# Editing a minibinder against a DUF317 domain-containing protein

The target is a DUF317 domain-containing protein from Acidithiobacillus.

Target sequence: MPSLDTRSRIMPGYTPDLFAGLDVPDVAAARVSENNPRCFAQDSCHWERHDLDGDTWWEIGIGRDAAGYHWTAGFRHNTGGRSGPVFILQNPAETFSEARHRAIVVLLRALSASYSDCDKGARDRLRKSVLAQG

Starting binder sequence: SKEKYYFYEWSFFPFDDEEELKEFIEEEKEDLEELKKEAEKKGFKLEYEIDGDIIELTLSLLTPKKDDGKKIIKDQEELSKKLIKIVELYKNR

In silico complex, binder last:
Amino acid sequence: MPSLDTRSRIMPGYTPDLFAGLDVPDVAAARVSENNPRCFAQDSCHWERHDLDGDTWWEIGIGRDAAGYHWTAGFRHNTGGRSGPVFILQNPAETFSEARHRAIVVLLRALSASYSDCDKGARDRLRKSVLAQG
Amino acid sequence: SKEKYYFYEWSFFPFDDEEELKEFIEEEKEDLEELKKEAEKKGFKLEYEIDGDIIELTLSLLTPKKDDGKKIIKDQEELSKKLIKIVELYKNR
Repeated sequence: MPSLDTRSRIMPGYTPDLFAGLDVPDVAAARVSENNPRCFAQDSCHWERHDLDGDTWWEIGIGRDAAGYHWTAGFRHNTGGRSGPVFILQNPAETFSEARHRAIVVLLRALSASYSDCDKGARDRLRKSVLAQG
Repeated sequence: SKEKYYFYEWSFFPFDDEEELKEFIEEEKEDLEELKKEAEKKGFKLEYEIDGDIIELTLSLLTPKKDDGKKIIKDQEELSKKLIKIVELYKNR
């Protein structure tokens, strides 16, 4: 007599990724920078770049190794910007989507900062673009 | 009249919690003070920020001078390499 329970052999600690099967980039292993051994070489990382008009853009960088997905985020506008390395984190994200989400959160917080005499209009356009993609 | 200002920042996330950050600052105090003086000479502030579980080290510059693509970026790269080295030495203890 078959059981009403579908007995699964789910391994302890397994949680299905709700985004399994979505179009997630296949990220090759990153290379440690020759000049900065705590950072990945930029040309070995996965970069997602979004250009607005003029000199205005934002980007996410993700480096993969055996420990997981390491991340950074940056942006530029007429009166400033933010950059940073793909630093080799002690607690990287377990998935590409988690790394991307963390980078989006950091971007949104950085773009929400209030700066006297900075181009608030450009920062607002950047923030809206980030929200539309995240 | 009000002058236009430019804001450039460079940041990364080397620490997991506030206790690790505070230990780093105390243990590397002399090297960090020297780097801070060099950064200030070049117009940069070396700061940290704690926002929940995000701990950020930041080099930033607020200036009325637009970077013509050379000097501010070069100074930032030199300072950031030194900062990463100090973090590396701490983590290899």

Every structure described here, and every gain or loss, is computed rather than measured.

## Round 1: E3T and K91A

With E3T and K91A, predicted affinity falls sharply. Binder position 3 has no steady contact before or after. On the binder's second helix, Lys91 lies near the like charge of target Arg38 but hydrogen-bonds to target Gln90. Alanine touches target Pro37 and Arg38 and cannot make that bond, a possible cost even though binder Glu20 now bonds to Gln90.

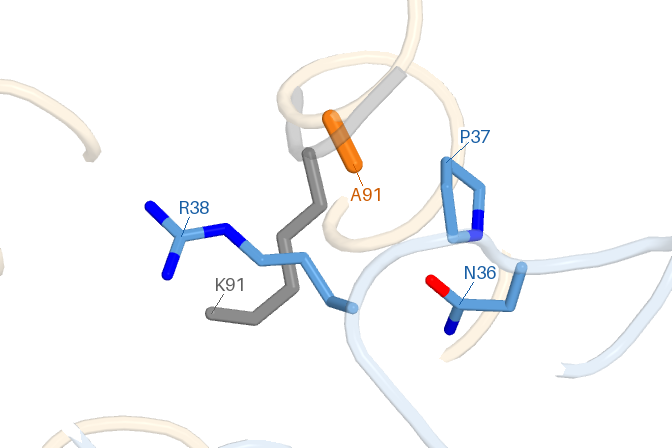
K91A near target Asn36, Pro37 and Arg38, with the old binder laid onto the new pose (old side chain gray, new orange, target residues blue). Each close-up shows one of several predicted models, with close polar atoms joined by dashes; some don't hold up in repeat predictions, and the text doesn't count them.

## Round 2: K4T and E9W

The pair K4T and E9W ranks far worse, with no reliable bound structure. In the starting design, the binder's loop residue Lys4 rests against target Thr79. Glu9, on the binder's first strand, makes backbone hydrogen bonds with target Gly81 and Ser83 and a salt bridge with Arg82. Tryptophan cannot supply that charge, though either edit could be responsible.

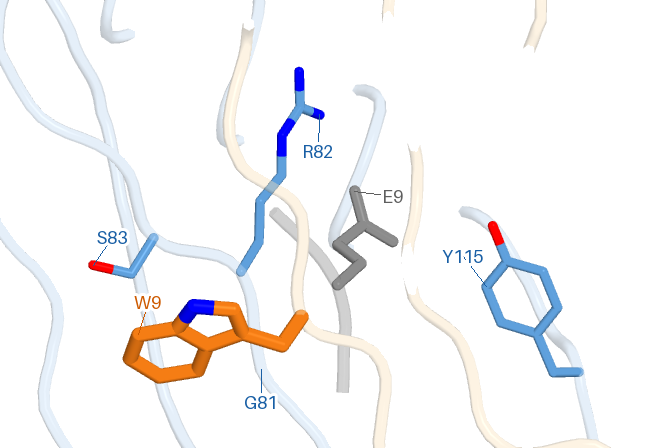
E9W beside target Gly81, Arg82, Ser83 and Tyr115.

## Round 3: F7L and I54Y

F7L and I54Y make the modelled interaction much weaker. Binder Phe7 pairs its backbone with target Thr79 and Gly81; leucine keeps the side-chain contact with target Tyr115 but bonds only to Thr79. On the binder's third strand, Tyr54 extends isoleucine's contact with target Val106 to Trp71 and Arg109. The binder shifts, and its Glu9 loses the backbone bond to target Ser83, suggesting that new contacts do not repay disrupted strand pairing.

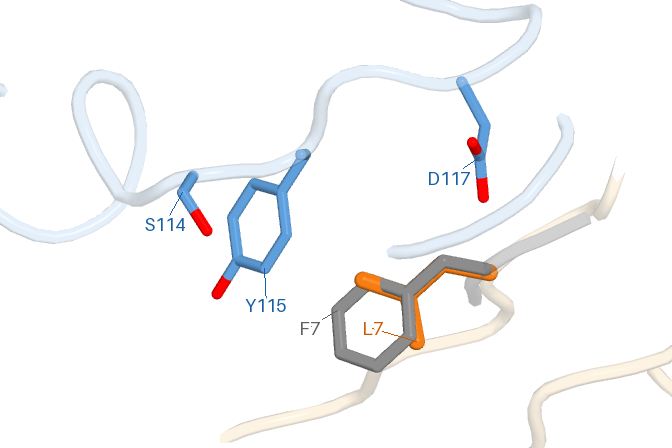
F7L near target Ser114, Tyr115 and Asp117, with the old binder laid onto the new pose.

## Round 4: K4M and F7Y

Predicted affinity is far lower with K4M and F7Y, and the binder's placement becomes uncertain. Methionine removes the charge from the binder residue beside target Thr79, while tyrosine adds a hydroxyl to the ring against target Tyr115. This round cannot separate the two effects.

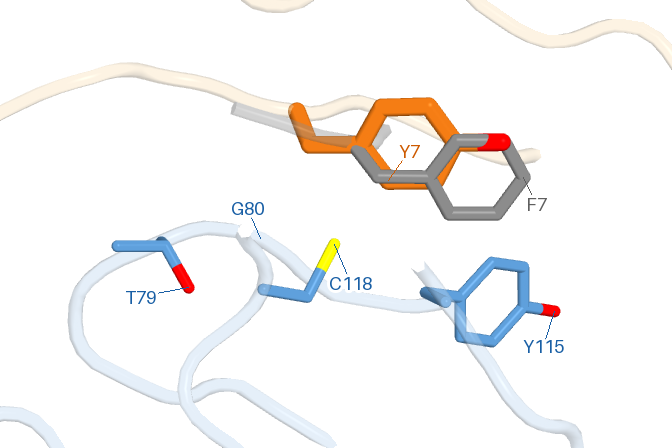
F7Y laid onto the earlier design's pose, near target Thr79, Gly80, Tyr115 and Cys118.

## Round 5: K4E and F12W

Combining K4E with F12W ranks far worse and yields no dependable complex. One edit reverses the charge at binder position 4. The other enlarges binder Phe12, which lies against target Pro85 and Phe87. Tryptophan may be too bulky there, but all three variants replacing Lys4 have lost a defined pose.

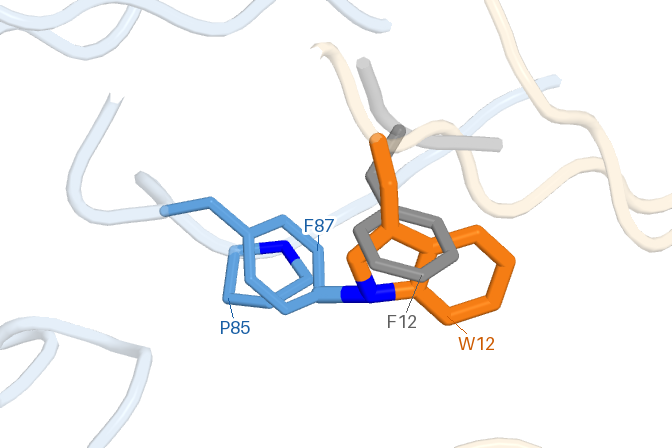
F12W beside target Pro85 and Phe87.

## Round 6: F7Y

With F7Y alone, predicted affinity rises, making this the best design so far. Binder Tyr7 keeps phenylalanine's backbone bonds to target Thr79 and Gly81 and its contact with Tyr115, so the contacts do not explain the gain. The result does suggest that the loss in round 4 comes from K4M, alone or in combination.

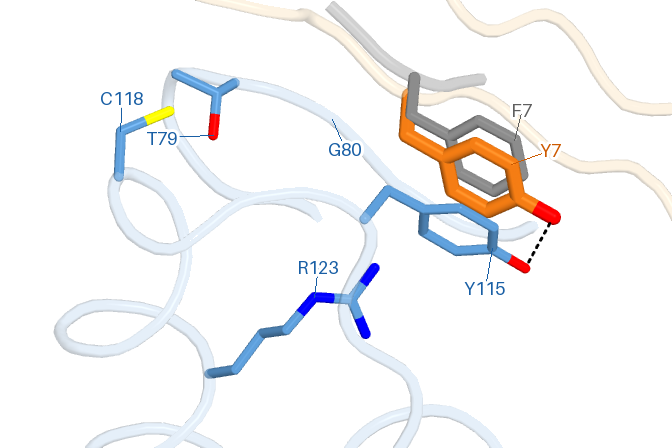
F7Y among target Thr79, Gly80, Tyr115, Cys118 and Arg123.

## Round 7: F12L and D51N

The modelled interaction gets much weaker when F12L and D51N are added. Binder Leu12 still touches target Phe87 but no longer reaches Pro85. On the binder's second strand, Asn51 stays against target Arg109 without aspartate's salt bridge. The pose moves, and either the reduced hydrophobic cover or the missing charge could account for the loss.

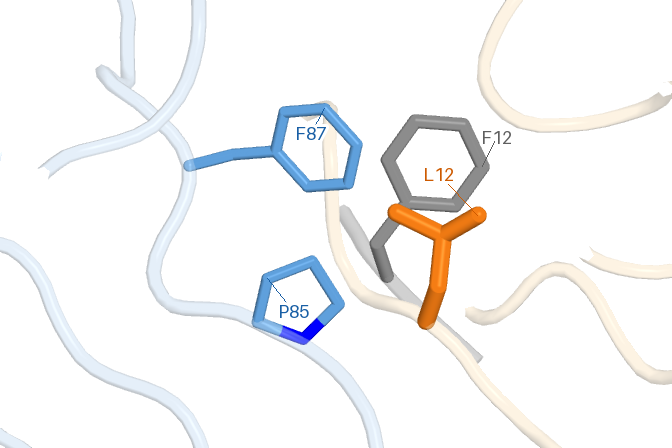
F12L beside target Pro85 and Phe87.

## Round 8: E3F

The single edit E3F ranks far worse, leaving no trustworthy pose. Binder Glu3 sits in a loop and only grazes target Cys118. So slight a contact does not explain the result, although a hydrophobic ring may be poorly suited to this peripheral position.

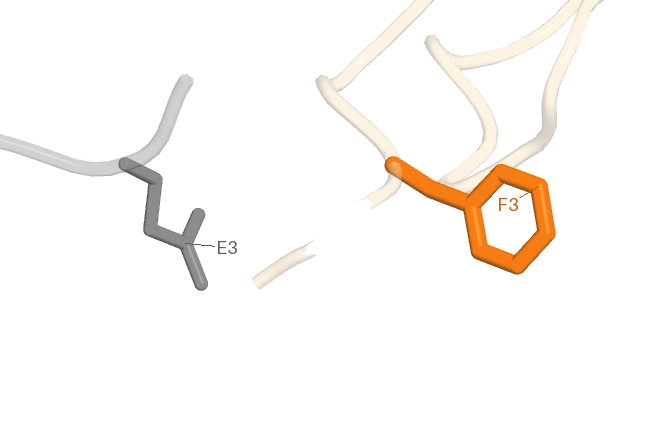
E3F laid onto the earlier design's pose, with no target residue close enough to be drawn.

## Round 9: F13Y and D51N

F13Y together with D51N gives a much lower predicted affinity. In the binder loop after the first strand, Phe13 contacts target Trp71 and Val106, whereas Tyr13 keeps only Val106. Binder Asn51 hardly reaches target Arg109. The binder shifts, and its Tyr7 loses the backbone bonds to target Thr79 and Gly81. Both D51N variants move, hinting that the salt bridge helps position the binder.

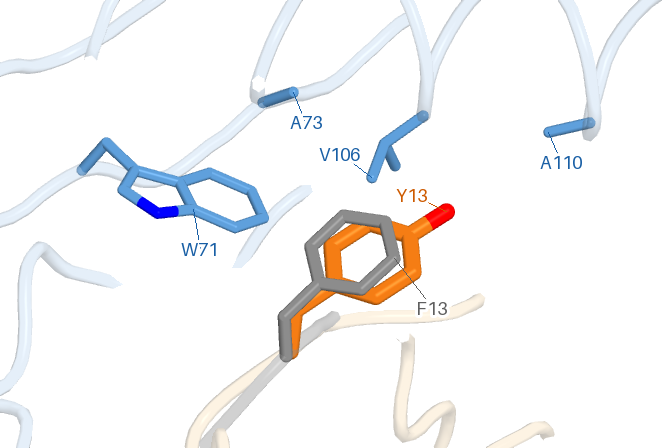
F13Y near target Trp71, Ala73, Val106 and Ala110, with the old binder laid onto the new pose.

## Round 10: Y6R and E56L

After Y6R and E56L, predicted affinity drops steeply and no clear binding position emerges. Binder Tyr6 normally lies against target Thr79, and binder Glu56, on the third strand, forms a second salt bridge to target Arg82. Both edits make the binder more positive, which probably suits this arginine-bearing surface poorly.

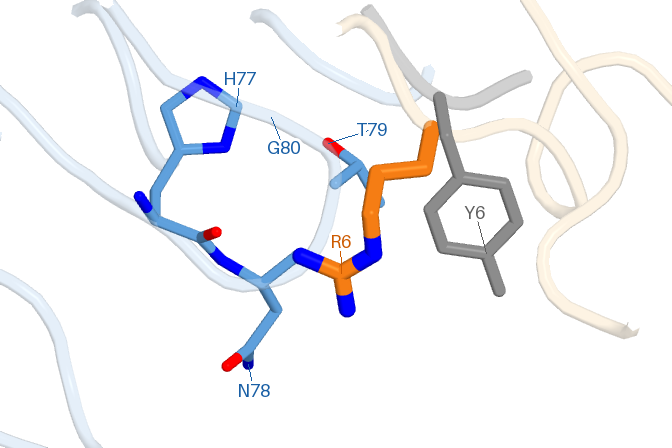
Y6R laid onto the earlier design's pose, near target His77, Asn78, Thr79 and Gly80.

## Round 11: F13Y and K91Q

The design with F13Y and K91Q ranks better and becomes the best design so far. Binder Tyr13 now retains both target Trp71 and Val106 and adds a hydrogen bond to Arg82. Binder Gln91 gives up lysine's contact with target Phe87 but keeps the bond to Gln90 and gains one to Arg38, with no like charge to repel it. Either edit may contribute, and tyrosine is evidently acceptable here with binder Asp51 intact.

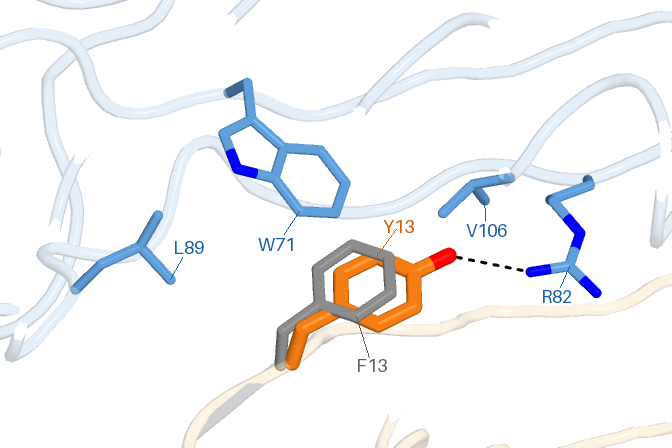
F13Y among target Trp71, Arg82, Leu89 and Val106.

## Round 12: F12V

F12V on its own makes the modelled interaction much weaker. Binder Val12 touches target Ser83 in place of Pro85 and Phe87. The pose shifts, and binder Tyr7 again loses its backbone bonds to target Thr79 and Gly81. This isolated edit suggests that the phenyl ring's fit helps hold the whole strand in place.

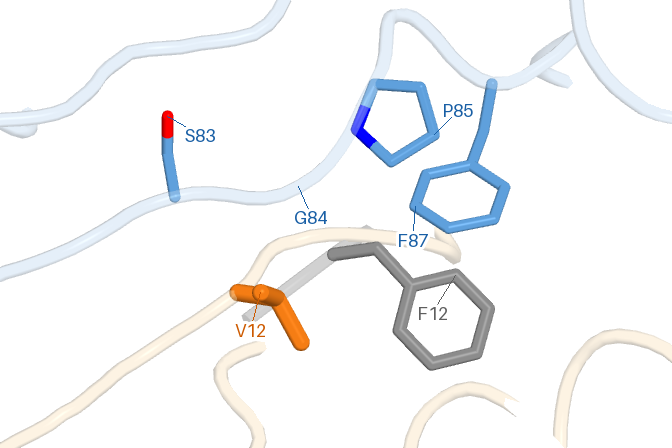
F12V near target Ser83, Gly84, Pro85 and Phe87.

## Round 13: S11Y and Q91E

Predicted affinity falls a long way with S11Y and Q91E, and the complex cannot be modelled reliably. Binder Ser11 pairs its backbone with target Ser83, where a large ring may crowd the strands. Glutamate at binder position 91 could in principle attract target Arg38, but it lacks glutamine's hydrogen-bond donor. Neither effect is isolated.

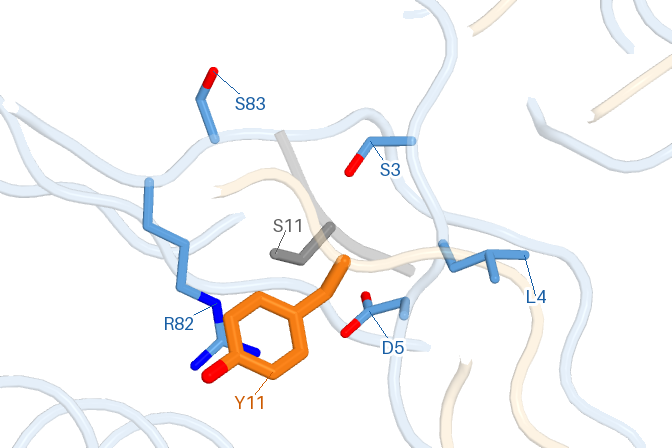
S11Y near target Ser3, Leu4, Asp5, Arg82 and Ser83.

## Round 14: Y8V and E49V

Y8V and E49V raise predicted affinity, and both are carried forward in the best design so far. Binder Tyr8 lies against target Gly80, while Val8 only brushes Gly81. Binder position 49, on the second strand, has no lasting contact in either form. Binder Ser11 gains a contact with target Arg82. These changes explain little, though valine's preference for strands may steady the binder's sheet.

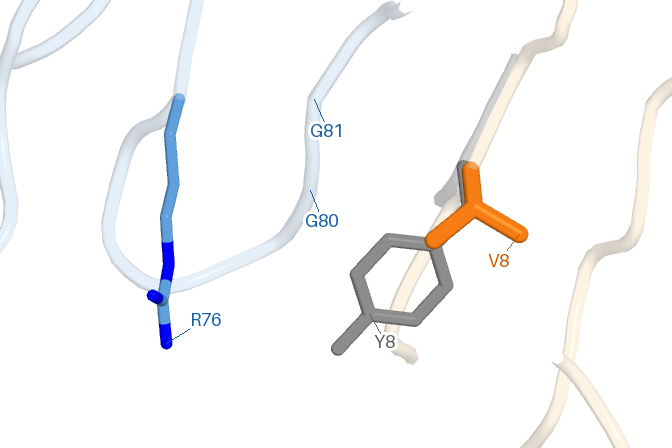
Y8V near target Arg76, Gly80 and Gly81.

## Round 15: E9Q and E20G

With E9Q and E20G, the design ranks worse. Binder Gln9 preserves the backbone bonds to target Gly81 and Ser83, but its link to Arg82 becomes a hydrogen bond in place of a salt bridge. Binder Glu20 only skims target Gln90, and glycine loses that touch and may loosen the first helix. Either could explain the decline.

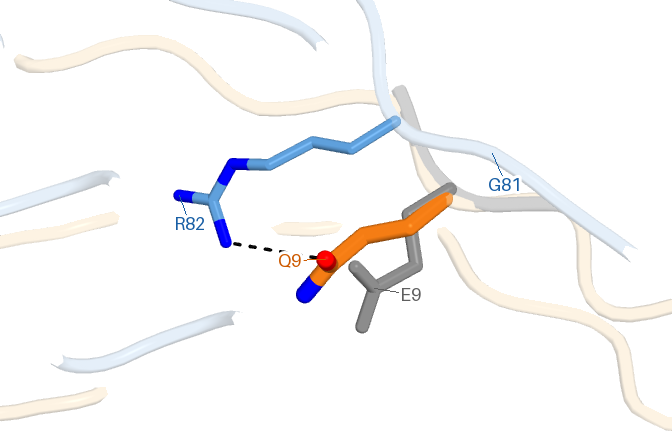
E9Q beside target Gly81 and Arg82.

## Round 16: Y7F and Y13Q

Predicted affinity is lower with Y7F and Y13Q. Binder Phe7 keeps the same contacts but undoes the favorable edit of round 6. Binder Gln13 loses target Trp71, Val106 and the bond to Arg82, retaining just a faint touch on Leu89. Both edits plausibly contribute.

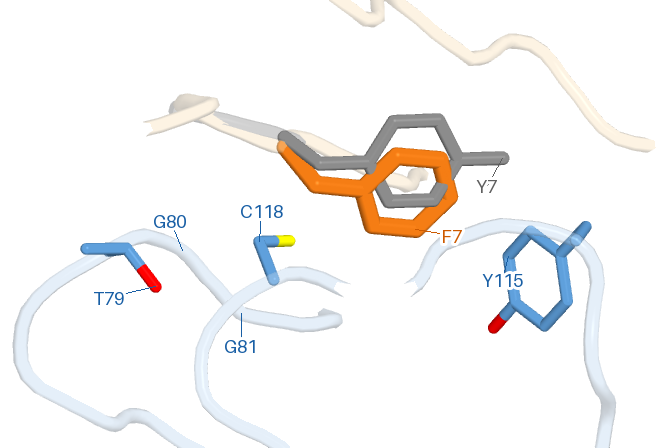
Y7F among target Thr79, Gly80, Gly81, Tyr115 and Cys118.

## Round 17: E56P and K66E

E56P and K66E rank far worse, with no credible pose. Binder Lys66 lies in a loop without steady target contact, so position 56 is the likelier cause. Proline there removes the salt bridge to target Arg82, as leucine does, and may also distort the binder's strand.

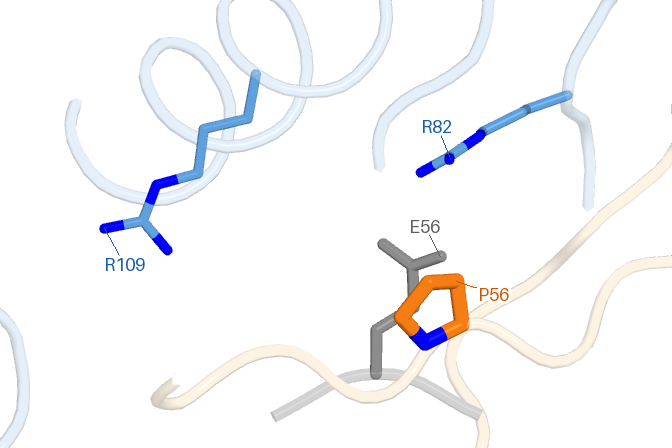
E56P near target Arg82 and Arg109.

## Round 18: Y13L

Under Y13L alone, predicted affinity falls sharply and the binder has no well-defined placement. Leucine is hydrophobic, but it lacks both the ring that binder Tyr13 sets against target Trp71 and Val106 and the hydroxyl available to Arg82. Hydrophobicity alone appears insufficient here.

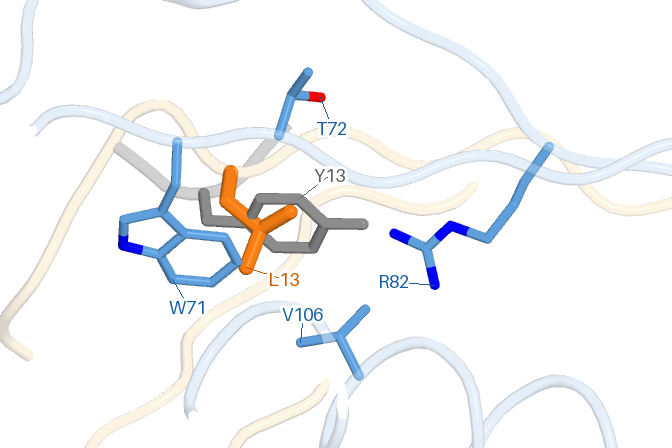
Y13L near target Trp71, Thr72, Arg82 and Val106.

## What the predictions favor

The best design overall comes from round 14 and carries F7Y, Y8V, F13Y, E49V and K91Q. It ranks far better than the start, and its interface is predicted with confidence.

Final binder sequence: SKEKYYYVEWSFYPFDDEEELKEFIEEEKEDLEELKKEAEKKGFKLEYVIDGDIIELTLSLLTPKKDDGKKIIKDQEELSKKLIKIVELYQNR

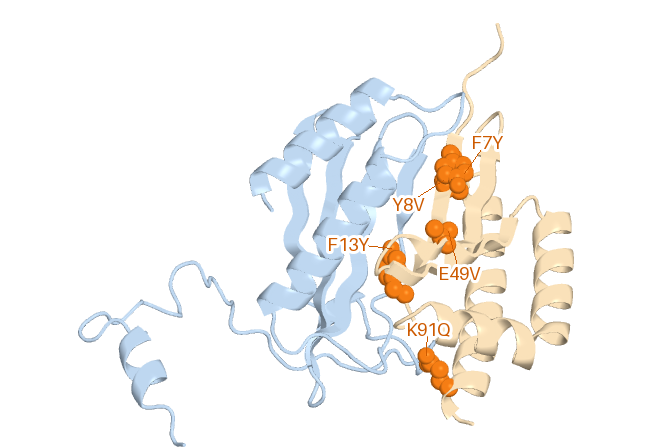
The final complex, with the target pale blue, the binder pale orange and side chains that differ from the start as orange spheres.

The predictions favor a binder strand whose residues 7, 9 and 11 pair with the backbone of target Thr79, Gly81 and Ser83. Aromatic binder residues flank this pairing: tyrosine at 7 against target Tyr115, phenylalanine at 12 against Pro85 and Phe87, and tyrosine at 13 against Trp71 and Val106, with a bond to Arg82.

The target's arginines appear to want acidic or neutral polar partners: binder Glu9 and Glu56 for Arg82, Asp51 for Arg109, and Gln91 for Arg38. Valines at binder positions 8 and 49 also belong to the preferred design. The evidence for all of these comes from paired edits.

The clearest changes to avoid are valine at binder position 12, leucine at 13 and phenylalanine at 3, each a large predicted loss on its own. Less certainly, the predictions disfavor replacing binder Lys4, adding bulk at 11 or 54, and removing the acids that face the target's arginines.